Target, a DUF433 domain-containing protein from Haliscomenobacter sp.: MLFIALSNNFMDLNKTAMTALQKVEALLSEFTPGERAMLIQKVADGDAQAFLGIEKTLGVCGGSACIIPTRIPVWSLVASKKLGFNDAELLENYPTLRQQDLDNAWNYYLIYQKEIESKMLQNNEA

Starting design, a 70-residue minibinder: DRQVEYLLQYLSAADREPDHFIPKMIRGRGVEILRRLKAEGREREFRRIRSLLERLYADDPEYLREIRSI

Modelled complex:
């Protein structure tokens, strides 16, 4: 039930052996309610560091999640997608990025959507 | 009309982070939106977006000339 929703997050399932998603599916039935709450918090809060090349660092990008070697915030890439620019156009305009960097950004956004949306919607910081 | 909203959100967020990089592809979208807002008589939105673009692209005199001519 939960893992079906995760697999529908536009990511295709791997063709290889057991993926990380499949491993989580196998363990979910064994979680206590407390363990499930901890897993949800970890997914929501801190596992952005599990996406290589994306970190939040105070004093860098205003603390926003950024693609590390570029100082390009994830929110700016997401905002560009909302304006209708595709991945190829982004790569042309950000010569320091590779497709893997964009894939990492889209995966981060899928997990931390509210964080990224709030960066775009903050109008009280003149 | 979501494009006007999305552009305002992008430009406002970028203006709050002054060491940001803004790609030139946004320049073309800015011209399209300014022309639409002008044609529709949406003066407040037009001036707000143009002002943001002028600050964000201050180092691009060809672009500044273009948006000021709309």
């Amino acid at each position: 039930m939960l893992f079906i929703a995760l697999s529908n997050n536009f990511m295709d399932l791997n063709k290889t052996a057991m993926t990380a998603l499949q491993k989580v599916e196998a363990l979910l039935s064994e979680f206590t309610p407390g363990e499930r709450a901890m897993l949800i918090q970890k997914v929501a809060d801190g596992d952005a560091q599990a996406f290589l090349g994306i970190e939040k660092t105070l004093g860098v990008c205003g603390g926003s999640a950024c693609i590390i070697p570029t100082r390009i915030p994830v929110w700016s890439l997401v905002a560009s997608k909302k304006l209708g620019f595709n991945d190829a156009e982004l790569l042309e305009n950000y010569p320091t990025l590779r497709q893997q960097d964009l894939d990492n950004a889209w995966n981060y956004y899928l997990i931390y959507q509210k964080e990224i949306e709030s960066k775009m919607l903050q109008n009280n910081e003149a | 009309d979501r494009q006007v909203e999305y552009l305002l959100q992008y430009l406002s967020a970028a203006d709050r982070e002054p060491d940001h990089f803004i790609p030139k592809m946004i320049r073309g979208r800015g011209v399209e939106i300014l022309r639409r807002l002008k044609a529709e008589g949406r003066e407040r939105e037009f001036r707000r977006i143009r002002s943001l673009l002028e600050r964000l692209y201050a180092d691009d005199p060809e672009y500044l000339r273009e948006i000021r001519s709309i």

The site is largely helical. The binder's first helix lies along target W75, A79, K82 and L83 and reaches the target's C-terminal segment. The following loop and second helix meet target F85, L90, N93 and Y94. Structures and outcomes alike are computed rather than measured, with each effect judged from a predicted complex. All mutations are in the binder.

The first mutant combines L7N and Q9L in helix 1, where L7 rests against target L83 and Q9 against target L121. Predicted binding is greatly weakened relative to the starting design. No reliable binding geometry emerges. Polar asparagine may be a poor partner for target L83, but the two mutations are not tested separately.

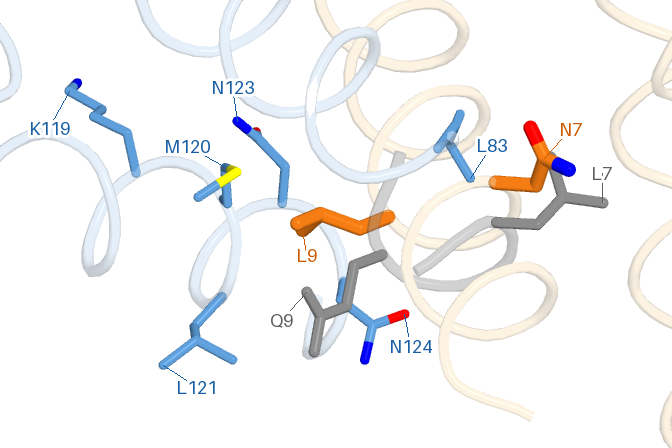
L7N and Q9L near target L83, L121 and N123, with old side chains gray, new ones orange and target residues blue. Throughout, dashed lines are the polar contacts of just the one model drawn; a bond that most other predictions lack is treated as absent in the text.

A14F enlarges a helix 1 alanine that grazes target W75. With it installed, the binder is predicted to be far inferior. The complex becomes uncertain, perhaps because a phenyl ring has no room beside the tryptophan.

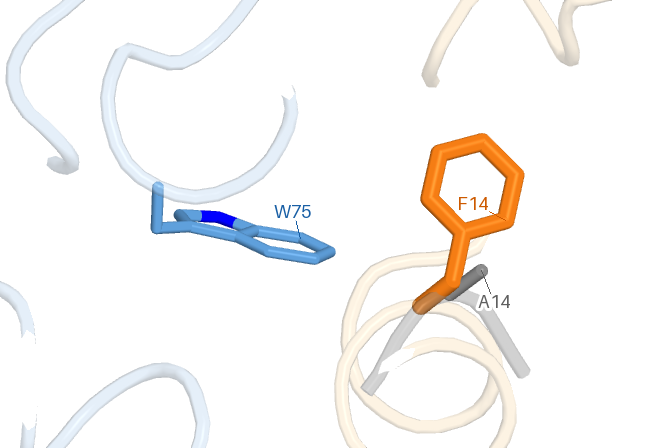
A14F beside target W75.

L7M alters a contact with target L83, and S12A replaces a serine at the edge of target N123. When both are introduced, predicted binding improves, and this mutant becomes the running best. M7 keeps the contact with target L83, while A12 has no consistent partner. Flexible methionine may fit the leucine better, or alanine may stabilize the helix.

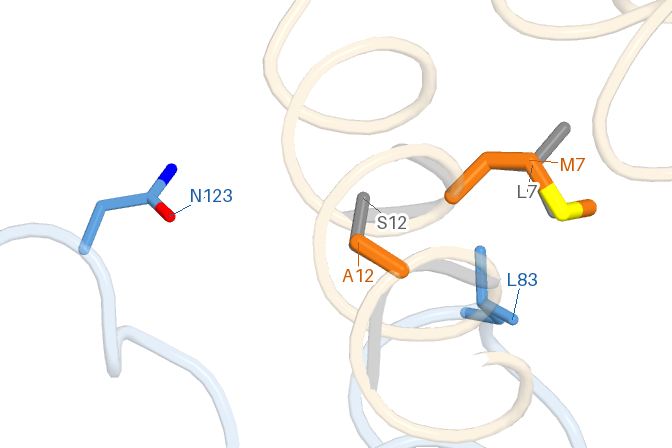
L7M and S12A with target L83 and N123.

E17K reverses the charge of a loop residue lying against target W75. With it in place, the binder is predicted to fall far short of the running best. The model cannot place it with confidence. Repulsion from a nearby positive group, such as target K119, is one possible cause.

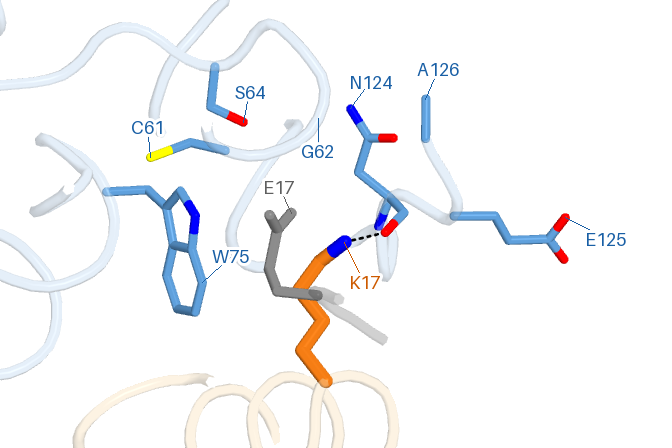
E17K near target C61, S64 and W75.

Y10R replaces a ring that covers target S76, A79 and L83, and I26S shrinks a helix 2 residue skimming target S80, L83 and F85. Once both are in the sequence, predicted affinity is much lower, and the docking is unreliable. Each puts a polar group by a largely nonpolar patch, so either could be responsible.

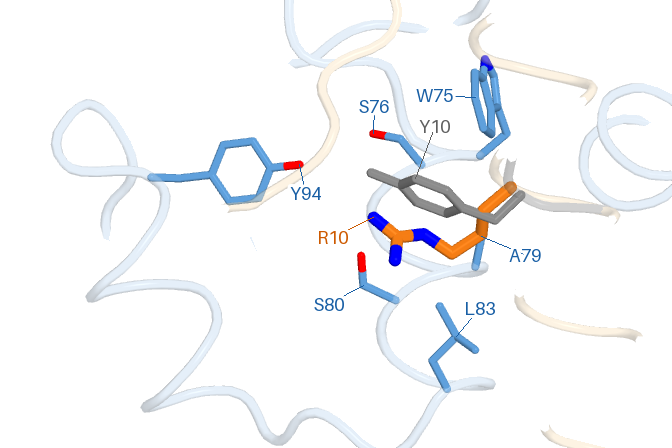
Y10R overlaid on the earlier design's pose, with target S76, A79 and L83.

F21M changes a loop residue that leans on target Y94. Predicted binding is essentially unchanged, and the running best stands. M21 only brushes the tyrosine, and binder Q9 loses target L121. Close aromatic contact at position 21 seems dispensable in this design.

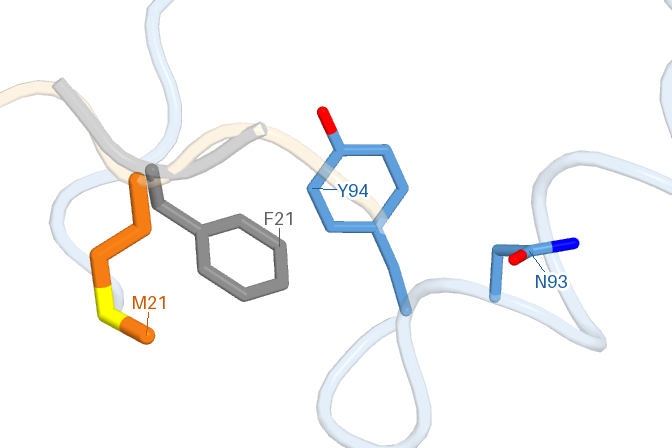
F21M with target N93 and Y94.

A14G removes the methyl group that lightly contacts target W75. The resulting binder is predicted to be far inferior, with no dependable pose. Since phenylalanine also fares poorly, alanine may be small enough to fit while supporting the helix better than glycine.

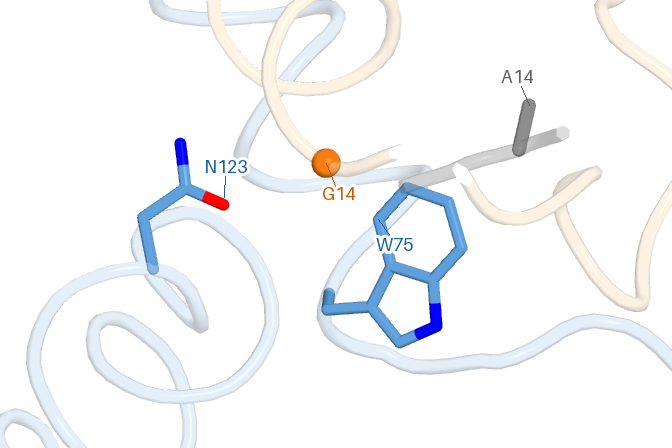
A14G overlaid on the earlier design's pose, with target W75 and N123.

Q3Y, Y6R and I26M all alter neighbors of target L83. Q3 lies against it, Y6 spans it and target K82, and I26 touches it lightly. If all three are introduced, predicted binding weakens sharply. The binder's placement is unresolved. R6 would bring positive charge next to target K82, although its share of the loss is unknown.

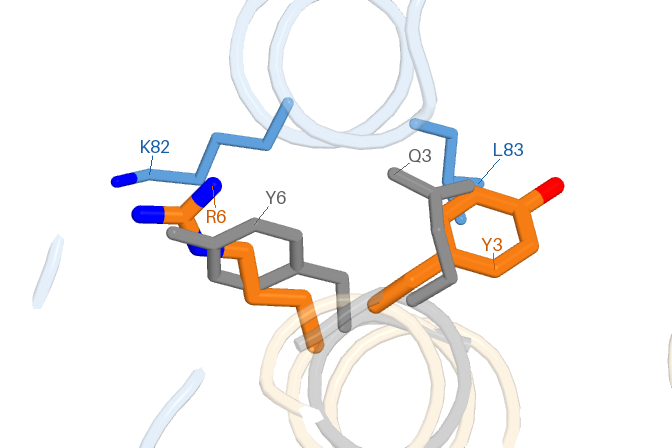
Q3Y and Y6R overlaid on the earlier design's pose, with target K82 and L83.

H20Y changes a loop histidine that has no regular contact with the target. With it in place, the binder is predicted to outbind the running best by a wide margin, and it is carried forward. Y20 nestles against target P73, W75 and S76, and binder I26 gains contact with target F85. Binder F21, P23 and M25 lose some interactions with target N93 and Y94. The larger ring probably fills unused surface, outweighing those losses.

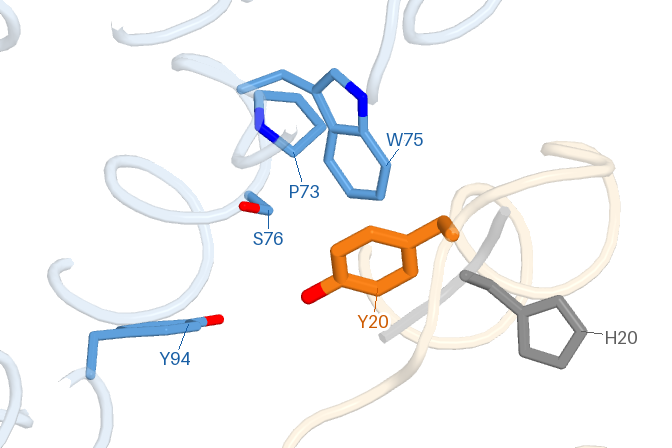
H20Y with target P73, W75, S76 and Y94.

Y6P, Y10N and A13M fall along one face of helix 1. Y6 contacts target K82 and L83, Y10 contacts target W75, A79 and L83, and A13 meets target W75. Once they are in the sequence, predicted affinity is far lower, and no credible complex forms. Proline likely disrupts the helix, and two aromatic contacts are removed at once.

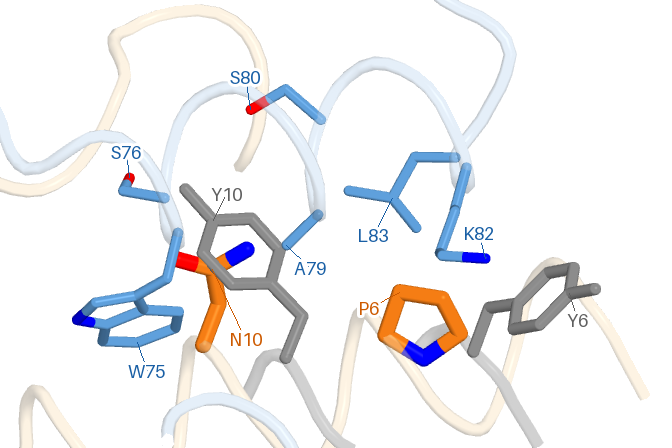
Y6P and Y10N with target W75, A79, K82 and L83.

A13W enlarges the alanine against target W75, while R29M replaces a helix 2 arginine that hydrogen-bonds to the target L83 backbone and contacts target F85. Predicted binding is greatly weakened, leaving the pose uncertain. Tryptophan may crowd position 13, and methionine cannot supply the arginine's hydrogen bond.

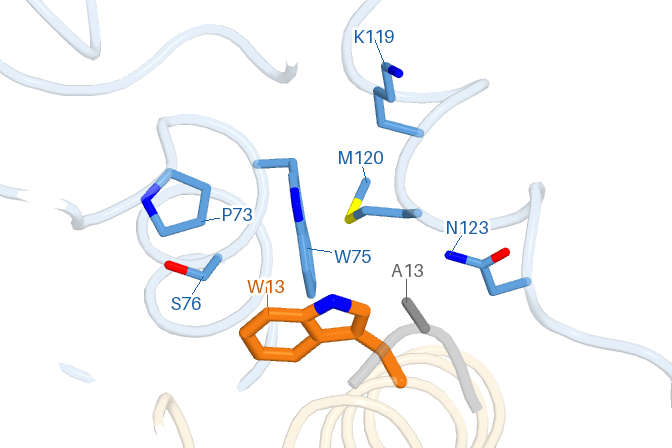
A13W with target P73, W75 and N123.

The next mutant carries A13G, E17H and A39R. In the running best, A13 contacts target W75, E17 forms a salt bridge with target K119, and A39 in helix 2 has no stable target contact. With these installed, the binder is predicted to be superior, and all three are retained. G13 only grazes target W75 and N123, H17 meets target C61, and R39 stays off the interface. Binder Q9 gains a backbone hydrogen bond to target N123, Y10 shifts from target W75 toward S76, and R16 trades contacts with target K119 and Q122 for one with N123. Helix 1 may be seated more favorably, but this mutant cannot apportion the credit.

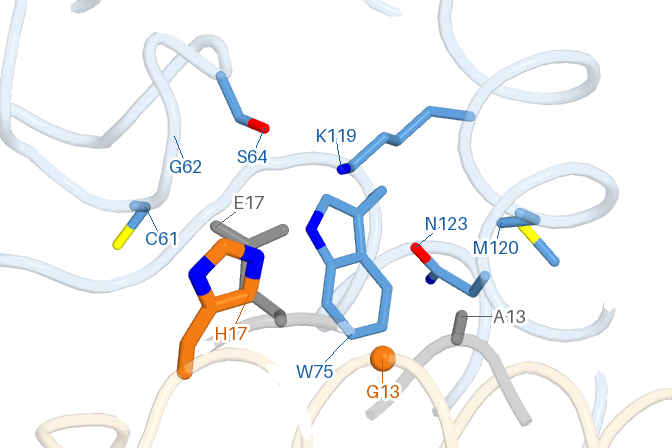
A13G and E17H with target C61, W75, K119 and N123.

Y10E, R16Q and I33A come next. Y10 covers target S76, A79 and L83, R16 hydrogen-bonds to the backbone of target Q122 and N123, and I33 just reaches target L83. When they are introduced, predicted binding weakens greatly, and the model settles on no clear arrangement. Glutamate likely suits the nonpolar patch poorly, though Y10 is never mutated alone.

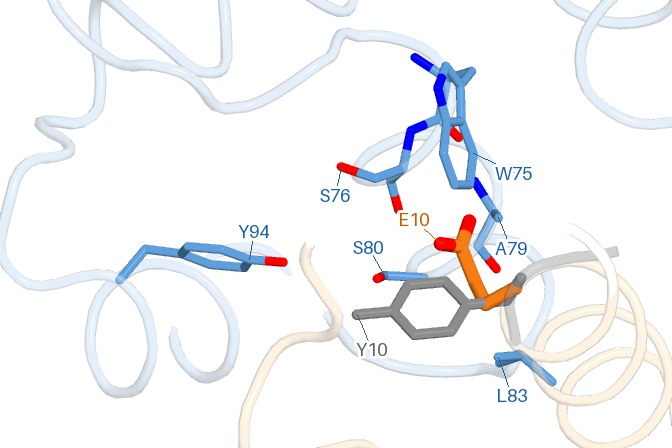
Y10E overlaid on the earlier design's pose, with target S76, A79 and L83.

Q9K changes a residue that contacts target M120 and bonds through its backbone to target N123, while H17L replaces the partner of target C61. With both in place, the binder is predicted to underperform the running best badly. Its pose is too uncertain to show whether the added charge or the lost imidazole matters more.

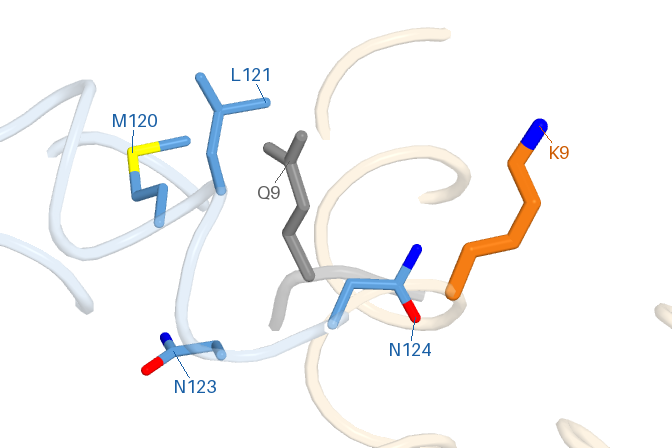
Q9K overlaid on the earlier design's pose, with target M120, L121, N123 and N124.

Q3R, A14R and F21D introduce three charges. Q3 hydrogen-bonds to the target K82 backbone and contacts target L83, A14 skims target W75, and F21 lies against target Y94. Once they are in the sequence, predicted affinity is much lower. R3 loses the hydrogen bond, R14 grazes target W75 and Y94, and D21 still contacts target Y94. Binder Y20, however, loses its hydrogen bonds to target S76 and Y94. Disturbing that tyrosine may cost more than new contacts with target N123 and N124 return.

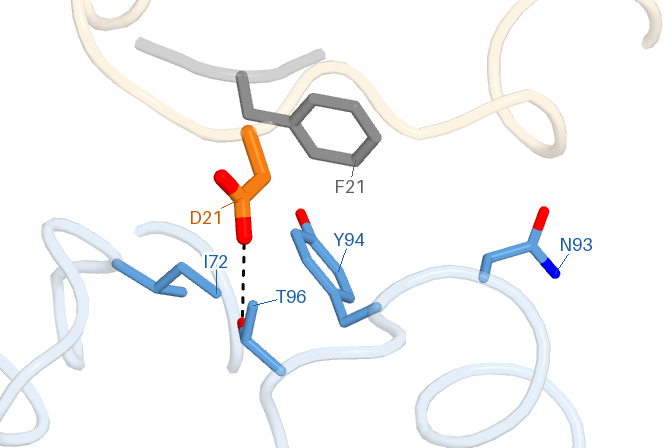
F21D with target I72, N93, Y94 and T96.

G13A restores the original alanine where glycine lightly contacts target W75 and N123. Predicted binding is greatly weakened relative to the running best. A13 presses against target W75 and the pose shifts. Binder Q9 and A12 reach target N124, but Q9 leaves target M120, and Q3 loses target K82 and L83. This isolates a benefit of glycine in the present background, where even a methyl group seems to displace helix 1.

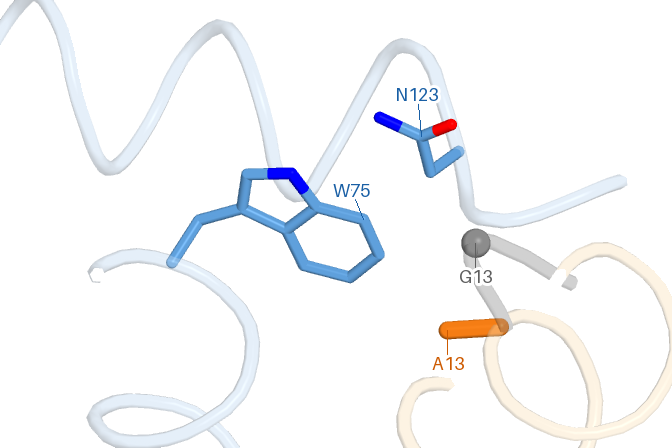
G13A with target W75 and N123.

Q3N shortens the side chain that engages target K82 and L83, and K24Q changes a helix 2 residue in slight contact with target N93. With both installed, the binder is predicted to be inferior. Q24 makes a backbone hydrogen bond to target N93, but N3 only brushes its two partners. Asparagine is probably too short to reach the target K82 backbone.

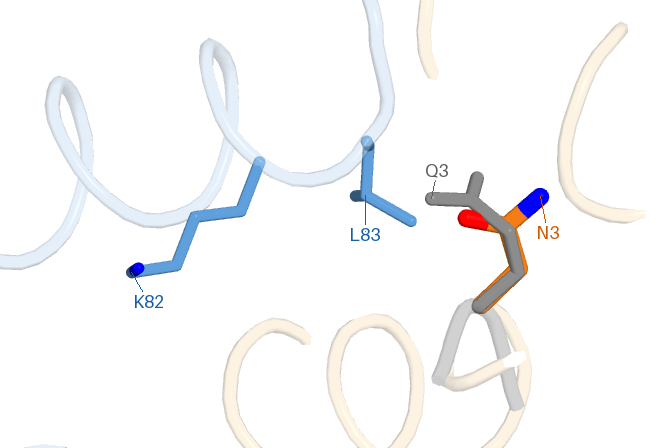
Q3N with target K82 and L83.

R48L replaces a helix 3 arginine that hydrogen-bonds to target N124. If it is introduced, predicted binding weakens. L48 makes no lasting target contact, and a new contact between binder A12 and target N123 does not appear to compensate for the lost bond.

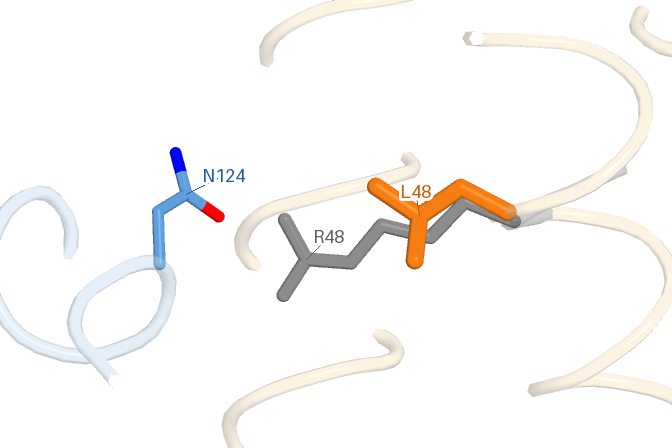
R48L with target N124.

The best design overall carries L7M, S12A, A13G, E17H, H20Y and A39R. It has a confidently modelled interface and is predicted to bind far better than the starting design.

Final sequence: DRQVEYMLQYLAGADRHPDYFIPKMIRGRGVEILRRLKREGREREFRRIRSLLERLYADDPEYLREIRSI

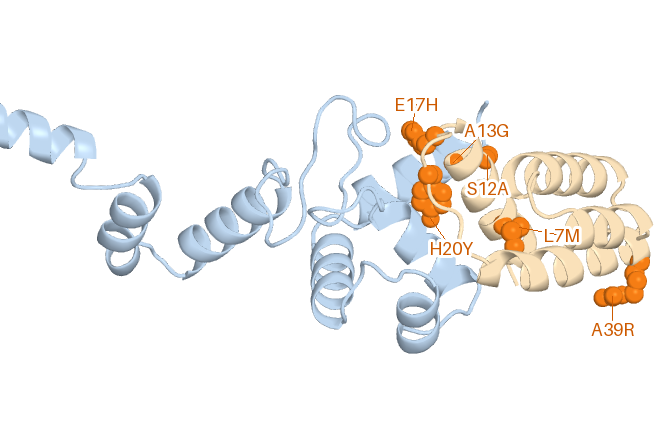
The final complex, with the target pale blue, the binder pale orange and side chains that differ from the start as orange spheres.

For this target, the predictions favor nonpolar coverage of its A79, L83, F85 and L90 by binder Y6, M7, Y10, M25 and I26, although the evidence comes from contacts and combined mutations. The clearest single gain is tyrosine at binder position 20, which in the final model rests against target P73 and S76 and hydrogen-bonds to target S76 and Y94. Long polar side chains at binder positions 3, 16, 29 and 48 supply hydrogen bonds to the target backbone at K82, L83, Q122 and N123, and to target N124.

Near target W75, the predictions favor small residues, with alanine at binder position 14 and glycine at 13 alongside H17. Position 21 tolerates methionine, at least before Y20 is present. They disfavor phenylalanine or glycine at 14, lysine at 17, leucine at 48, and combinations that strip the rings from 6 or 10 or break the hydrogen bond made by Q3.